# How a nanobody meets a DUF2190 family protein: side chains and the surface they face

The binder covers a mixed surface on its target, a DUF2190 family protein from Chitinophagaceae. Part of that surface is greasy, built from valines and a phenylalanine. Around it sit charged residues, both acidic and basic, so a good binder has to bury nonpolar groups while matching charges nearby. The binder is a nanobody, and both chains are numbered sequentially from their first residue, not by an antibody scheme.

Everything below, structures and binding outcomes alike, is computed from predicted interfaces; nothing has been measured.

Target sequence: MLNQIQSGYSLQLAAPADGVVGGQMYGVGNFIGVVVADAAEGEQFTLVIKGAFDAVKKKAGEAWSQGDALYYSADDGLTKTAGADPVLPLAGYAYADAASADVVGSILLK

Starting nanobody: DVQLQASGGGSVQAGGSLRLSCVASQNGIFRYYAGWYRQVPGSQRERVALIVDKDISYAGSVEGRFTISRDNAKNSIYLQMNNLKPEDSAVYYCRAKSYNSYWGQGTQVTVSS

A model of the two together, with the target as the first chain:
């Protein structure tokens, strides 16, 4: 593996102006994942882009069925609607059902 | 080696109030996900109140009577429990979730009629 940088399950990124909080979802273009630890603006942080995660922010008012495609919105959390203006990037698939009123759900990252 | 310490449990009569506290040993542990759960022996642990990011939700059985709050400066969350009923008797656990999940040791709440 002479040209491998790493396993591809995580990225090292510089934190945005508002920083990042461990446990939150975060997206850069099509890279969508879960932040490992808090980081202030400009600090390096780890974004995990593979695996299944519970307690991820869910857009309230949407019921999820296992396997539903989930799209990332920084403002609303994960949603079943890819939208337009802007078109939201695919984050993964519902790992389990979630009730319409739930504010968190489970995702298997793509 | 993150530790959550729950306190404030005790015995009260129905209609009474209690305030639970949970303190984290490290800064920022409650910034994303903070919650209170309860469990009676032989049953599954039930979610009571939750903060995720800025959104708050309650179990239907406690809505209007319980209030979750978070004080990030004190690394603490609280559960204000008013108008307590005997069915609220349980061990109450606090939870934080960042990348890892952390649980407090529990504090017993007993409500007598």
């Amino acid at each position: 593996m002479l040209n491998q940088i790493q396993s591809g399950y995580s990225l090292q990124l510089a934190a945005p102006a508002d920083g990042v909080v461990g446990g939150q979802m975060y997206g850069v273009g099509n890279f969508i994942g879960v932040v490992v630890a808090d980081a202030a603006e400009g600090e390096q942080f780890t974004l995990v882009i593979k695996g299944a995660f519970d307690a991820v922010k869910k857009k309230a008012g949407e019921a999820w069925s296992q396997g539903d495609a989930l799209y990332y919105s920084a403002d609303d959390g994960l949603t079943k609607t890819a939208g337009a203006d802007p078109v939201l990037p695919l984050a993964g698939y519902a790992y389990a059902d979630a009730a319409s009123a739930d504010v968190v759900g489970s995702i298997l990252l793509k | 080696d993150v530790q959550l310490q729950a306190s404030g449990g005790g015995s009260v009569q129905a209609g009474g109030s209690l305030r639970l506290s949970c303190v984290a040993s490290q800064n920022g542990i409650f910034r994303y996900y903070a919650g209170w759960y309860r469990q009676v022996p032989g049953s599954q642990r039930e979610r009571v109140a939750l903060i995720v990011d800025k959104d708050i939700s309650y179990a239907g059985s406690v809505e209007g009577r319980f209030t979750i709050s978070r004080d990030n400066a004190k690394n603490s969350i609280y559960l204000q429990m008013n108008n307590l009923k005997p069915e609220d008797s349980a061990v109450y656990y606090c939870r934080a979730k960042s990348y890892n999940s952390y649980w407090g040791q529990g504090t017993q709440v007993t409500v007598s009629s």

In the starting model, the binder's Tyr99 in CDR3 lies against the target's Val36, Val48 and Phe53. The binder's Arg31 pairs with the target's Asp38, its Arg95 and Lys97 with the target's Asp54, and its Asp53 with the target's Lys57. CDR2 also runs along the target's Val103 and Val104. This design is the first "current lead", and each candidate makes one change to whichever design holds that title.

## CDR2 beside Lys57 and Val103

The first candidate changes aspartate 55 to tryptophan, in CDR2. Carrying it, the complex with the target is predicted to be far less stable than the current lead, which stays as it is. Asp55 rests against the target's Val103. With Trp55 the model no longer settles on a trustworthy placement, so no new contacts can be read. One plausible cause is the sheer bulk of the indole ring where a small acid sat.

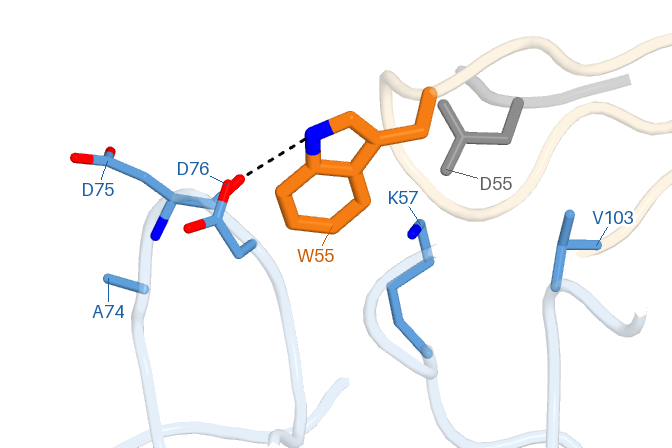
Close-up of aspartate 55 to tryptophan, with the old side chain in gray, the new one in orange and target residues including Lys57 and Val103 in blue. Only one of the repeated predictions is pictured each time, with dashes for its possible hydrogen bonds; a bond that most other predictions lack is treated as absent in the text.

The next candidate changes aspartate 53 to glutamate, also in CDR2. The binding call is improved relative to the current lead, by a plain margin in the prediction, so Glu53 is carried forward. Asp53 forms a salt bridge with the target's Lys57, and Glu53 keeps it: same charge, slightly longer side chain. Away from the change, the binder's Tyr99 also gains contact with the target's Val34. The retained charge pair explains why the swap is tolerated, but the contacts don't fully explain the gain.

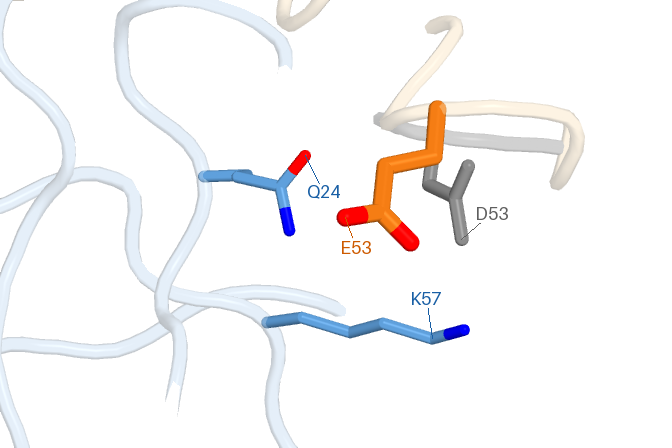
Close-up of aspartate 53 to glutamate, with the target's Gln24 and Lys57.

## The CDR3 aromatic and the CDR1 arginine

Now tyrosine 99 to glutamate, in CDR3. Assessed by prediction, this binder underperforms the current lead by a wide margin, and the change is dropped. Tyr99 lies against four nonpolar target residues, Val34, Val36, Val48 and Phe53. With Glu99 the model offers no dependable pose. The likely reason is that a charged carboxylate is costly to bury against such a greasy patch.

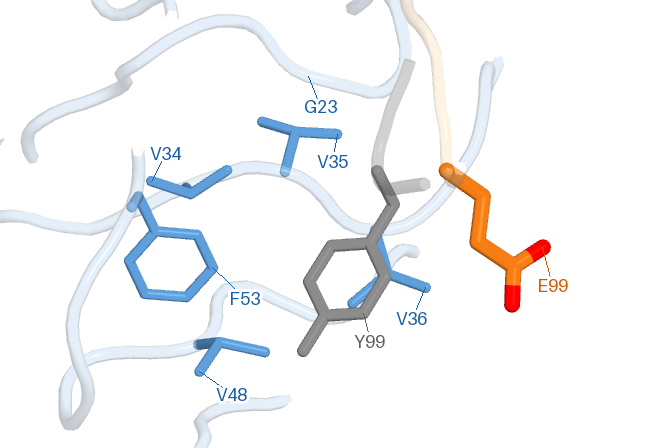
Close-up of tyrosine 99 to glutamate, with target residues including Val34, Val36, Val48 and Phe53.

Arginine 31 to glutamate moves to CDR1. Introduced into the current lead, it produces a large predicted loss in binding to the target, so Arg31 stays. Arg31 rests on the target's Val21 and forms a salt bridge with the target's Asp38. Glu31 puts a negative charge close to that same aspartate, and repulsion probably replaces attraction. The binder's Leu50 also loses its contact with the target's Val104.

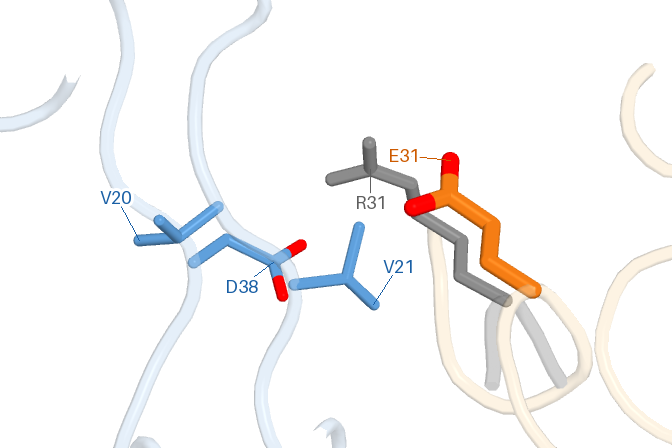
Close-up of arginine 31 to glutamate, with the target's Val20, Val21 and Asp38.

## Small contacts around the CDR2 and CDR1 loops

Serine 57 to glycine is a change in CDR2. The computed verdict is stabilizing for binding, a plain improvement, and Gly57 joins Glu53 in the current lead. Ser57 sits against the target's Val103, whereas Gly57 only grazes it. Meanwhile the binder's Leu50 picks up contact with that same valine. Perhaps the smaller residue lets neighbors sit more comfortably, though the contact changes are too modest to settle it.

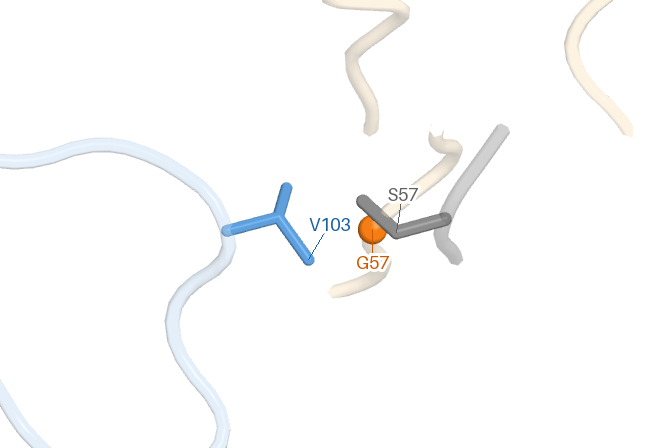
Close-up of serine 57 to glycine, with the target's Val103.

Aspartate 55 to proline returns to a position already tried. The interface with the target after this change is predicted to be much less stable, and the current lead holds. In this lead, Asp55 makes only light contact with the target's Lys57 and Val103. With Pro55, the model again gives no placement to rely on. Losing a negative charge near the lysine may contribute, and the same would be true of the earlier tryptophan.

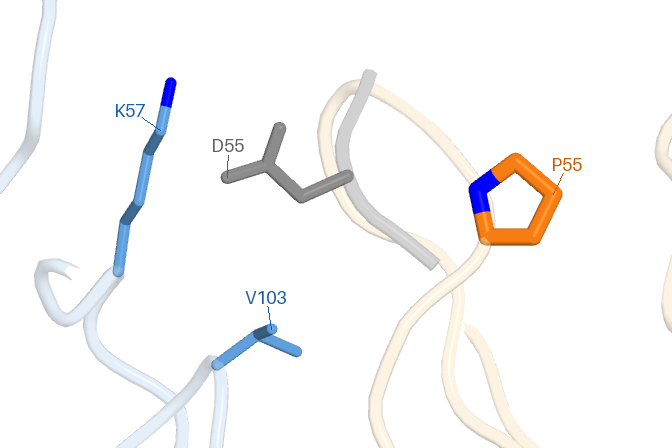
Close-up of aspartate 55 to proline, the variant laid onto the earlier design's pose, with the target's Lys57 and Val103.

Glycine 28 to asparagine sits in CDR1. Carrying it, the complex is predicted to be about as stable as the current lead, so the change isn't adopted. Gly28 has no steady contact with the target, and Asn28 merely brushes the target's Asp38. A polar, uncharged side chain at the margin probably has little to win or lose here.

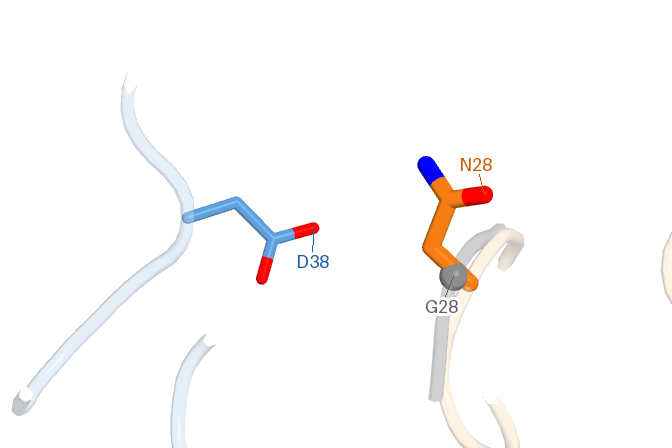
Close-up of glycine 28 to asparagine, with the target's Asp38.

Aspartate 55 to serine is a gentler swap at the CDR2 position seen twice already. The predicted binding call is weakened relative to the current lead, plainly but not drastically, and Asp55 remains. Ser55 actually sits more firmly against the target's Val103 than Asp55 does, but its light contact with the target's Lys57 is gone. That fits the idea that the negative charge near this lysine is worth more than extra contact with the valine.

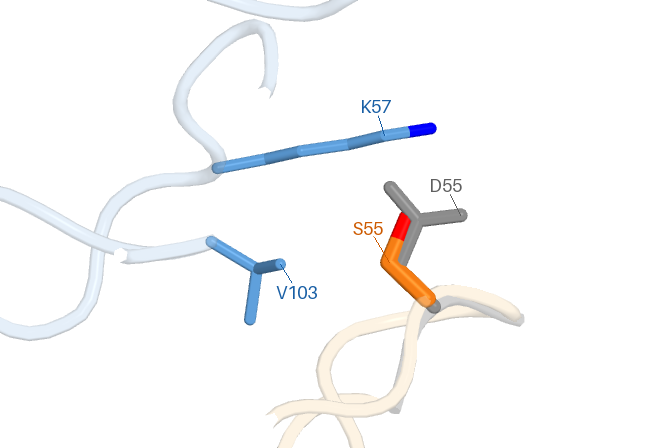
Close-up of aspartate 55 to serine, with the target's Lys57 and Val103.

Isoleucine 56 to arginine is next door. Assessed computationally, this binder performs about like the current lead, which is kept. Both Ile56 and Arg56 only skim the target's Val103. Such slight contact before and after suggests a side chain that mostly points away from the action, which would explain why even a switch from greasy to charged matters little.

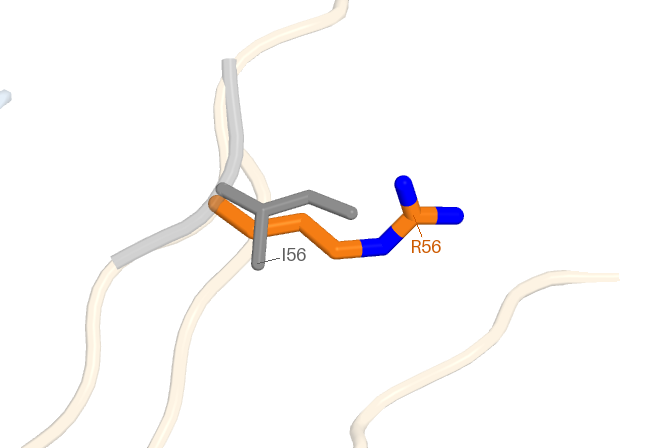
Close-up of isoleucine 56 to arginine, with no target residue close enough to be drawn.

Arginine 31 to glycine goes back to the CDR1 charge pair. Introduced into the current lead, it produces a plain predicted loss in binding, so the arginine stays. Gly31 gives up the salt bridge with the target's Asp38 and keeps only faint contact with the target's Val21. Removing the positive charge is predicted to hurt, though less than reversing it with glutamate did, as expected if charge is what counts here.

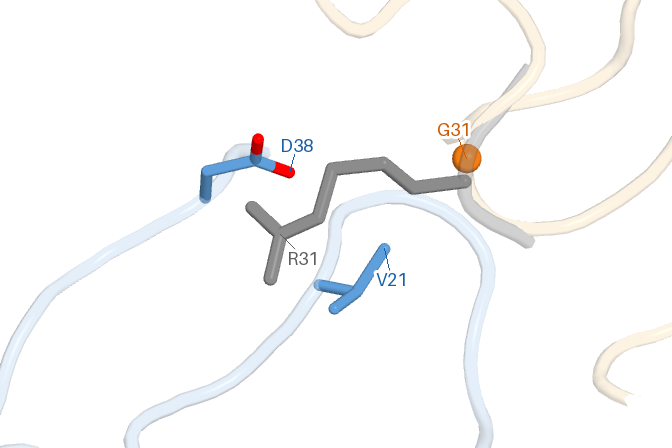
Close-up of arginine 31 to glycine, with the target's Val21 and Asp38.

## The greasy patch, the Val104 edge and Asp54

Tyrosine 99 to lysine tests the opposite charge in CDR3. The computed verdict is strongly destabilizing for binding, and Tyr99 is retained. The contacts with the target's Val34, Val36, Val48 and Phe53 can't be traced any longer, because the model finds no reliable pose. Since both glutamate and lysine are predicted to fail badly, the trouble is probably charge of either sign against a nonpolar patch.

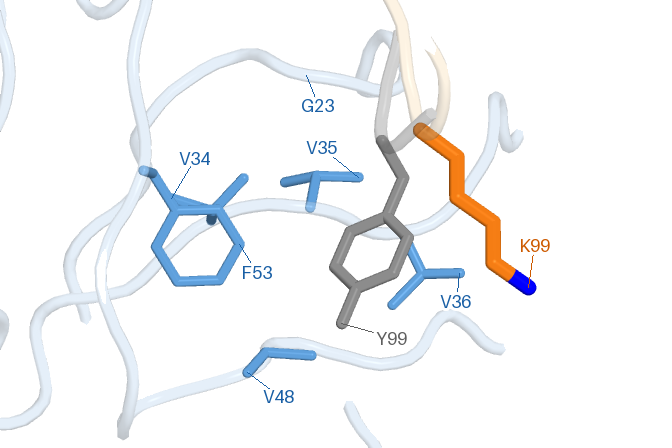
Close-up of tyrosine 99 to lysine, with target residues including Val34, Val36, Val48 and Phe53.

Leucine 50 to serine is a change in CDR2. The interface with the target is predicted to be much more stable than before, and Ser50 is carried forward with Glu53 and Gly57. On paper this is surprising: Leu50 rests on the target's Val103 and Val104, while Ser50 hardly meets either. The binder's Tyr32 also loses a hydrogen bond to the backbone of the target's Ala55. In return, the binder's Arg47, a framework residue, now lies against Val104. The smaller serine may make room for that arginine, but the contacts alone don't account for so large a gain.

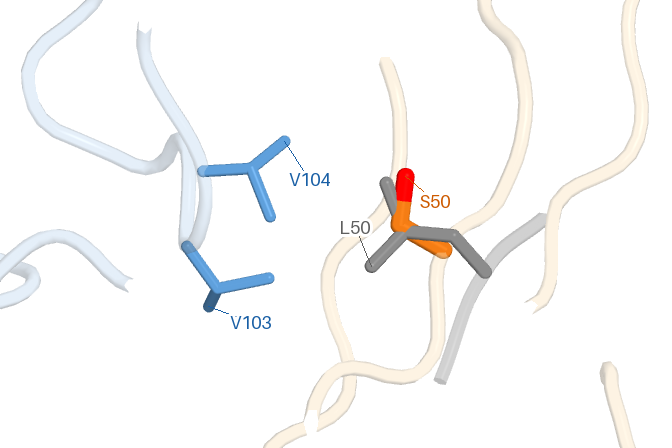
Close-up of leucine 50 to serine, with the target's Val103 and Val104.

Tyrosine 33 to glutamate is in CDR1. Carrying it, the complex is predicted to be far less stable than the current lead, and the tyrosine stays. Tyr33 touches the target's Ala55 and Val104, while Glu33 keeps only the alanine. A charged side chain is likely a poor substitute for an aromatic one beside these nonpolar residues.

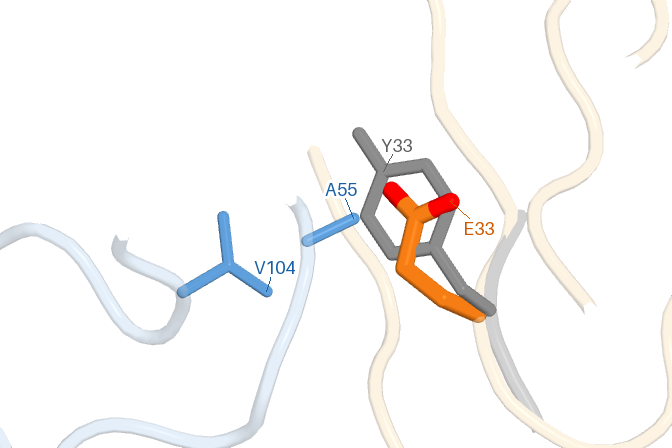
Close-up of tyrosine 33 to glutamate, with the target's Ala55 and Val104.

Tyrosine 99 to phenylalanine removes just a hydroxyl from CDR3. The predicted binding call is essentially unchanged relative to the current lead, so Tyr99 is kept. Phe99 holds all four contacts, with the target's Val34, Val36, Val48 and Phe53. The aromatic ring, not the hydroxyl, therefore seems to do the work.

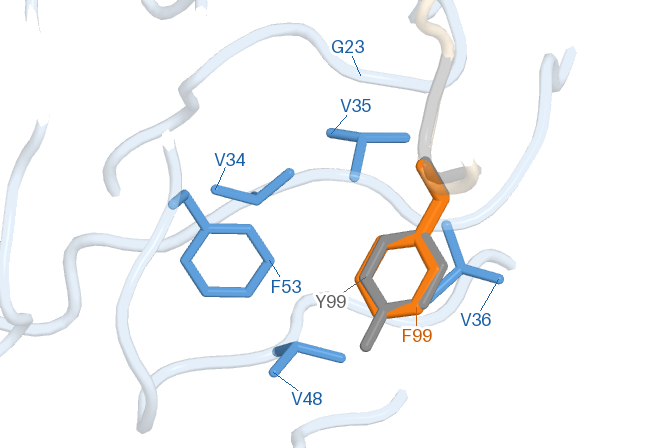
Close-up of tyrosine 99 to phenylalanine, with target residues including Val34, Val36, Val48 and Phe53.

Arginine 95 to proline is also in CDR3. Assessed by prediction, this binder falls far short of the current lead, and Arg95 remains. Arg95 forms a salt bridge with the target's Asp54, and Pro95 has no steady contact at all. The binder's Lys97 takes up a salt bridge with Asp54, but Tyr99 lets go of the target's Val48 and Phe53. The substitute charge pair apparently can't make up for the lost arginine and the disturbed aromatic contacts.

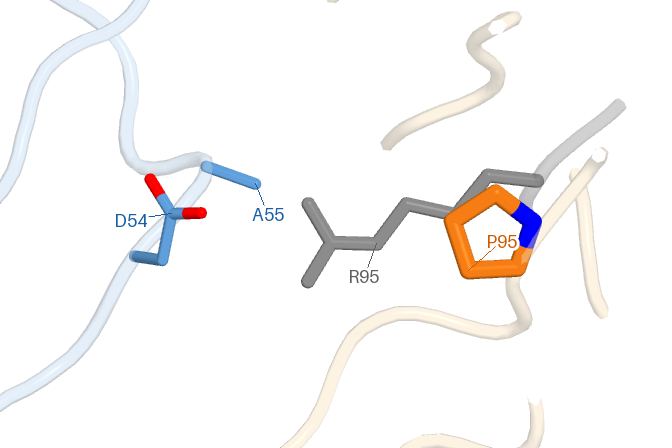
Close-up of arginine 95 to proline, with the target's Asp54 and Ala55.

Glycine 57 to glutamate revisits CDR2. Introduced into the current lead, it produces a large predicted loss in binding, so Gly57 stays. Gly57 only skims the target's Val103, and with Glu57 no confident arrangement emerges. A bulkier, charged side chain probably fits badly beside the valine, where serine and glycine are both accommodated.

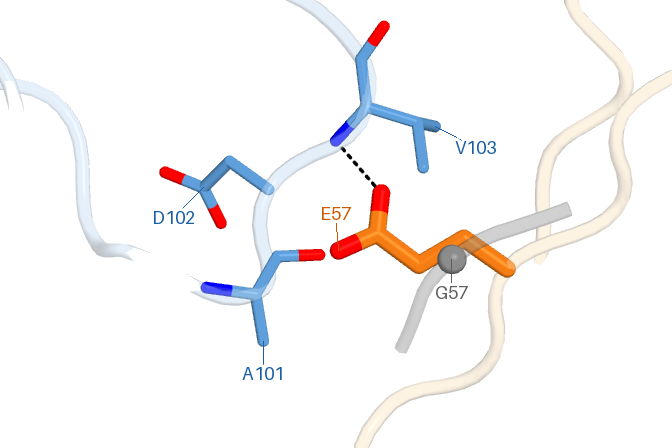
Close-up of glycine 57 to glutamate, with the target's Ala101, Asp102 and Val103.

## The final complex

The best design overall carries aspartate 53 to glutamate, serine 57 to glycine and leucine 50 to serine. It is predicted to bind far better than the starting nanobody, and its modelled interface is confident. The binder's Arg47 now also forms a salt bridge with the target's Asp102.

Final nanobody: DVQLQASGGGSVQAGGSLRLSCVASQNGIFRYYAGWYRQVPGSQRERVASIVEKDIGYAGSVEGRFTISRDNAKNSIYLQMNNLKPEDSAVYYCRAKSYNSYWGQGTQVTVSS

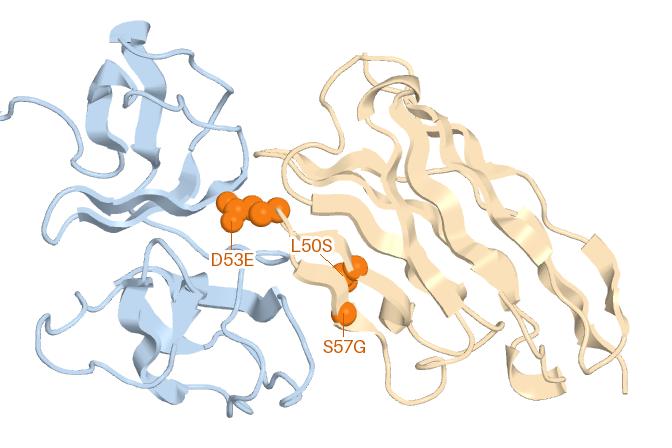
The whole final complex, with the target in pale blue, the binder in pale orange and the side chains that differ from the start as orange spheres.

## What this target wants from a binder

The predictions favor an uncharged aromatic at binder position 99, facing the target's Val34, Val36, Val48 and Phe53. Tyrosine and phenylalanine serve equally, while either charge is heavily penalized. Position 33 also favors its tyrosine over glutamate, though no other residue is tried there.

Around that core, charges should oppose the target's. Arginine suits position 31, facing Asp38, and losing it costs less than reversing its charge. Arginine also suits position 95, facing Asp54, but proline is the only alternative tested, and it may disturb the loop as well as remove the charge. An acid belongs at position 53, where glutamate is predicted to beat aspartate beside Lys57. Aspartate is the best residue tried at position 55, ahead of serine, proline and tryptophan.

Along Val103 and Val104, the predictions favor small residues: glycine over serine at position 57, with glutamate to be avoided, and serine over leucine at position 50. The reason for that last preference remains uncertain. Positions 28 and 56 look permissive for the single changes tried, so they offer little leverage on binding.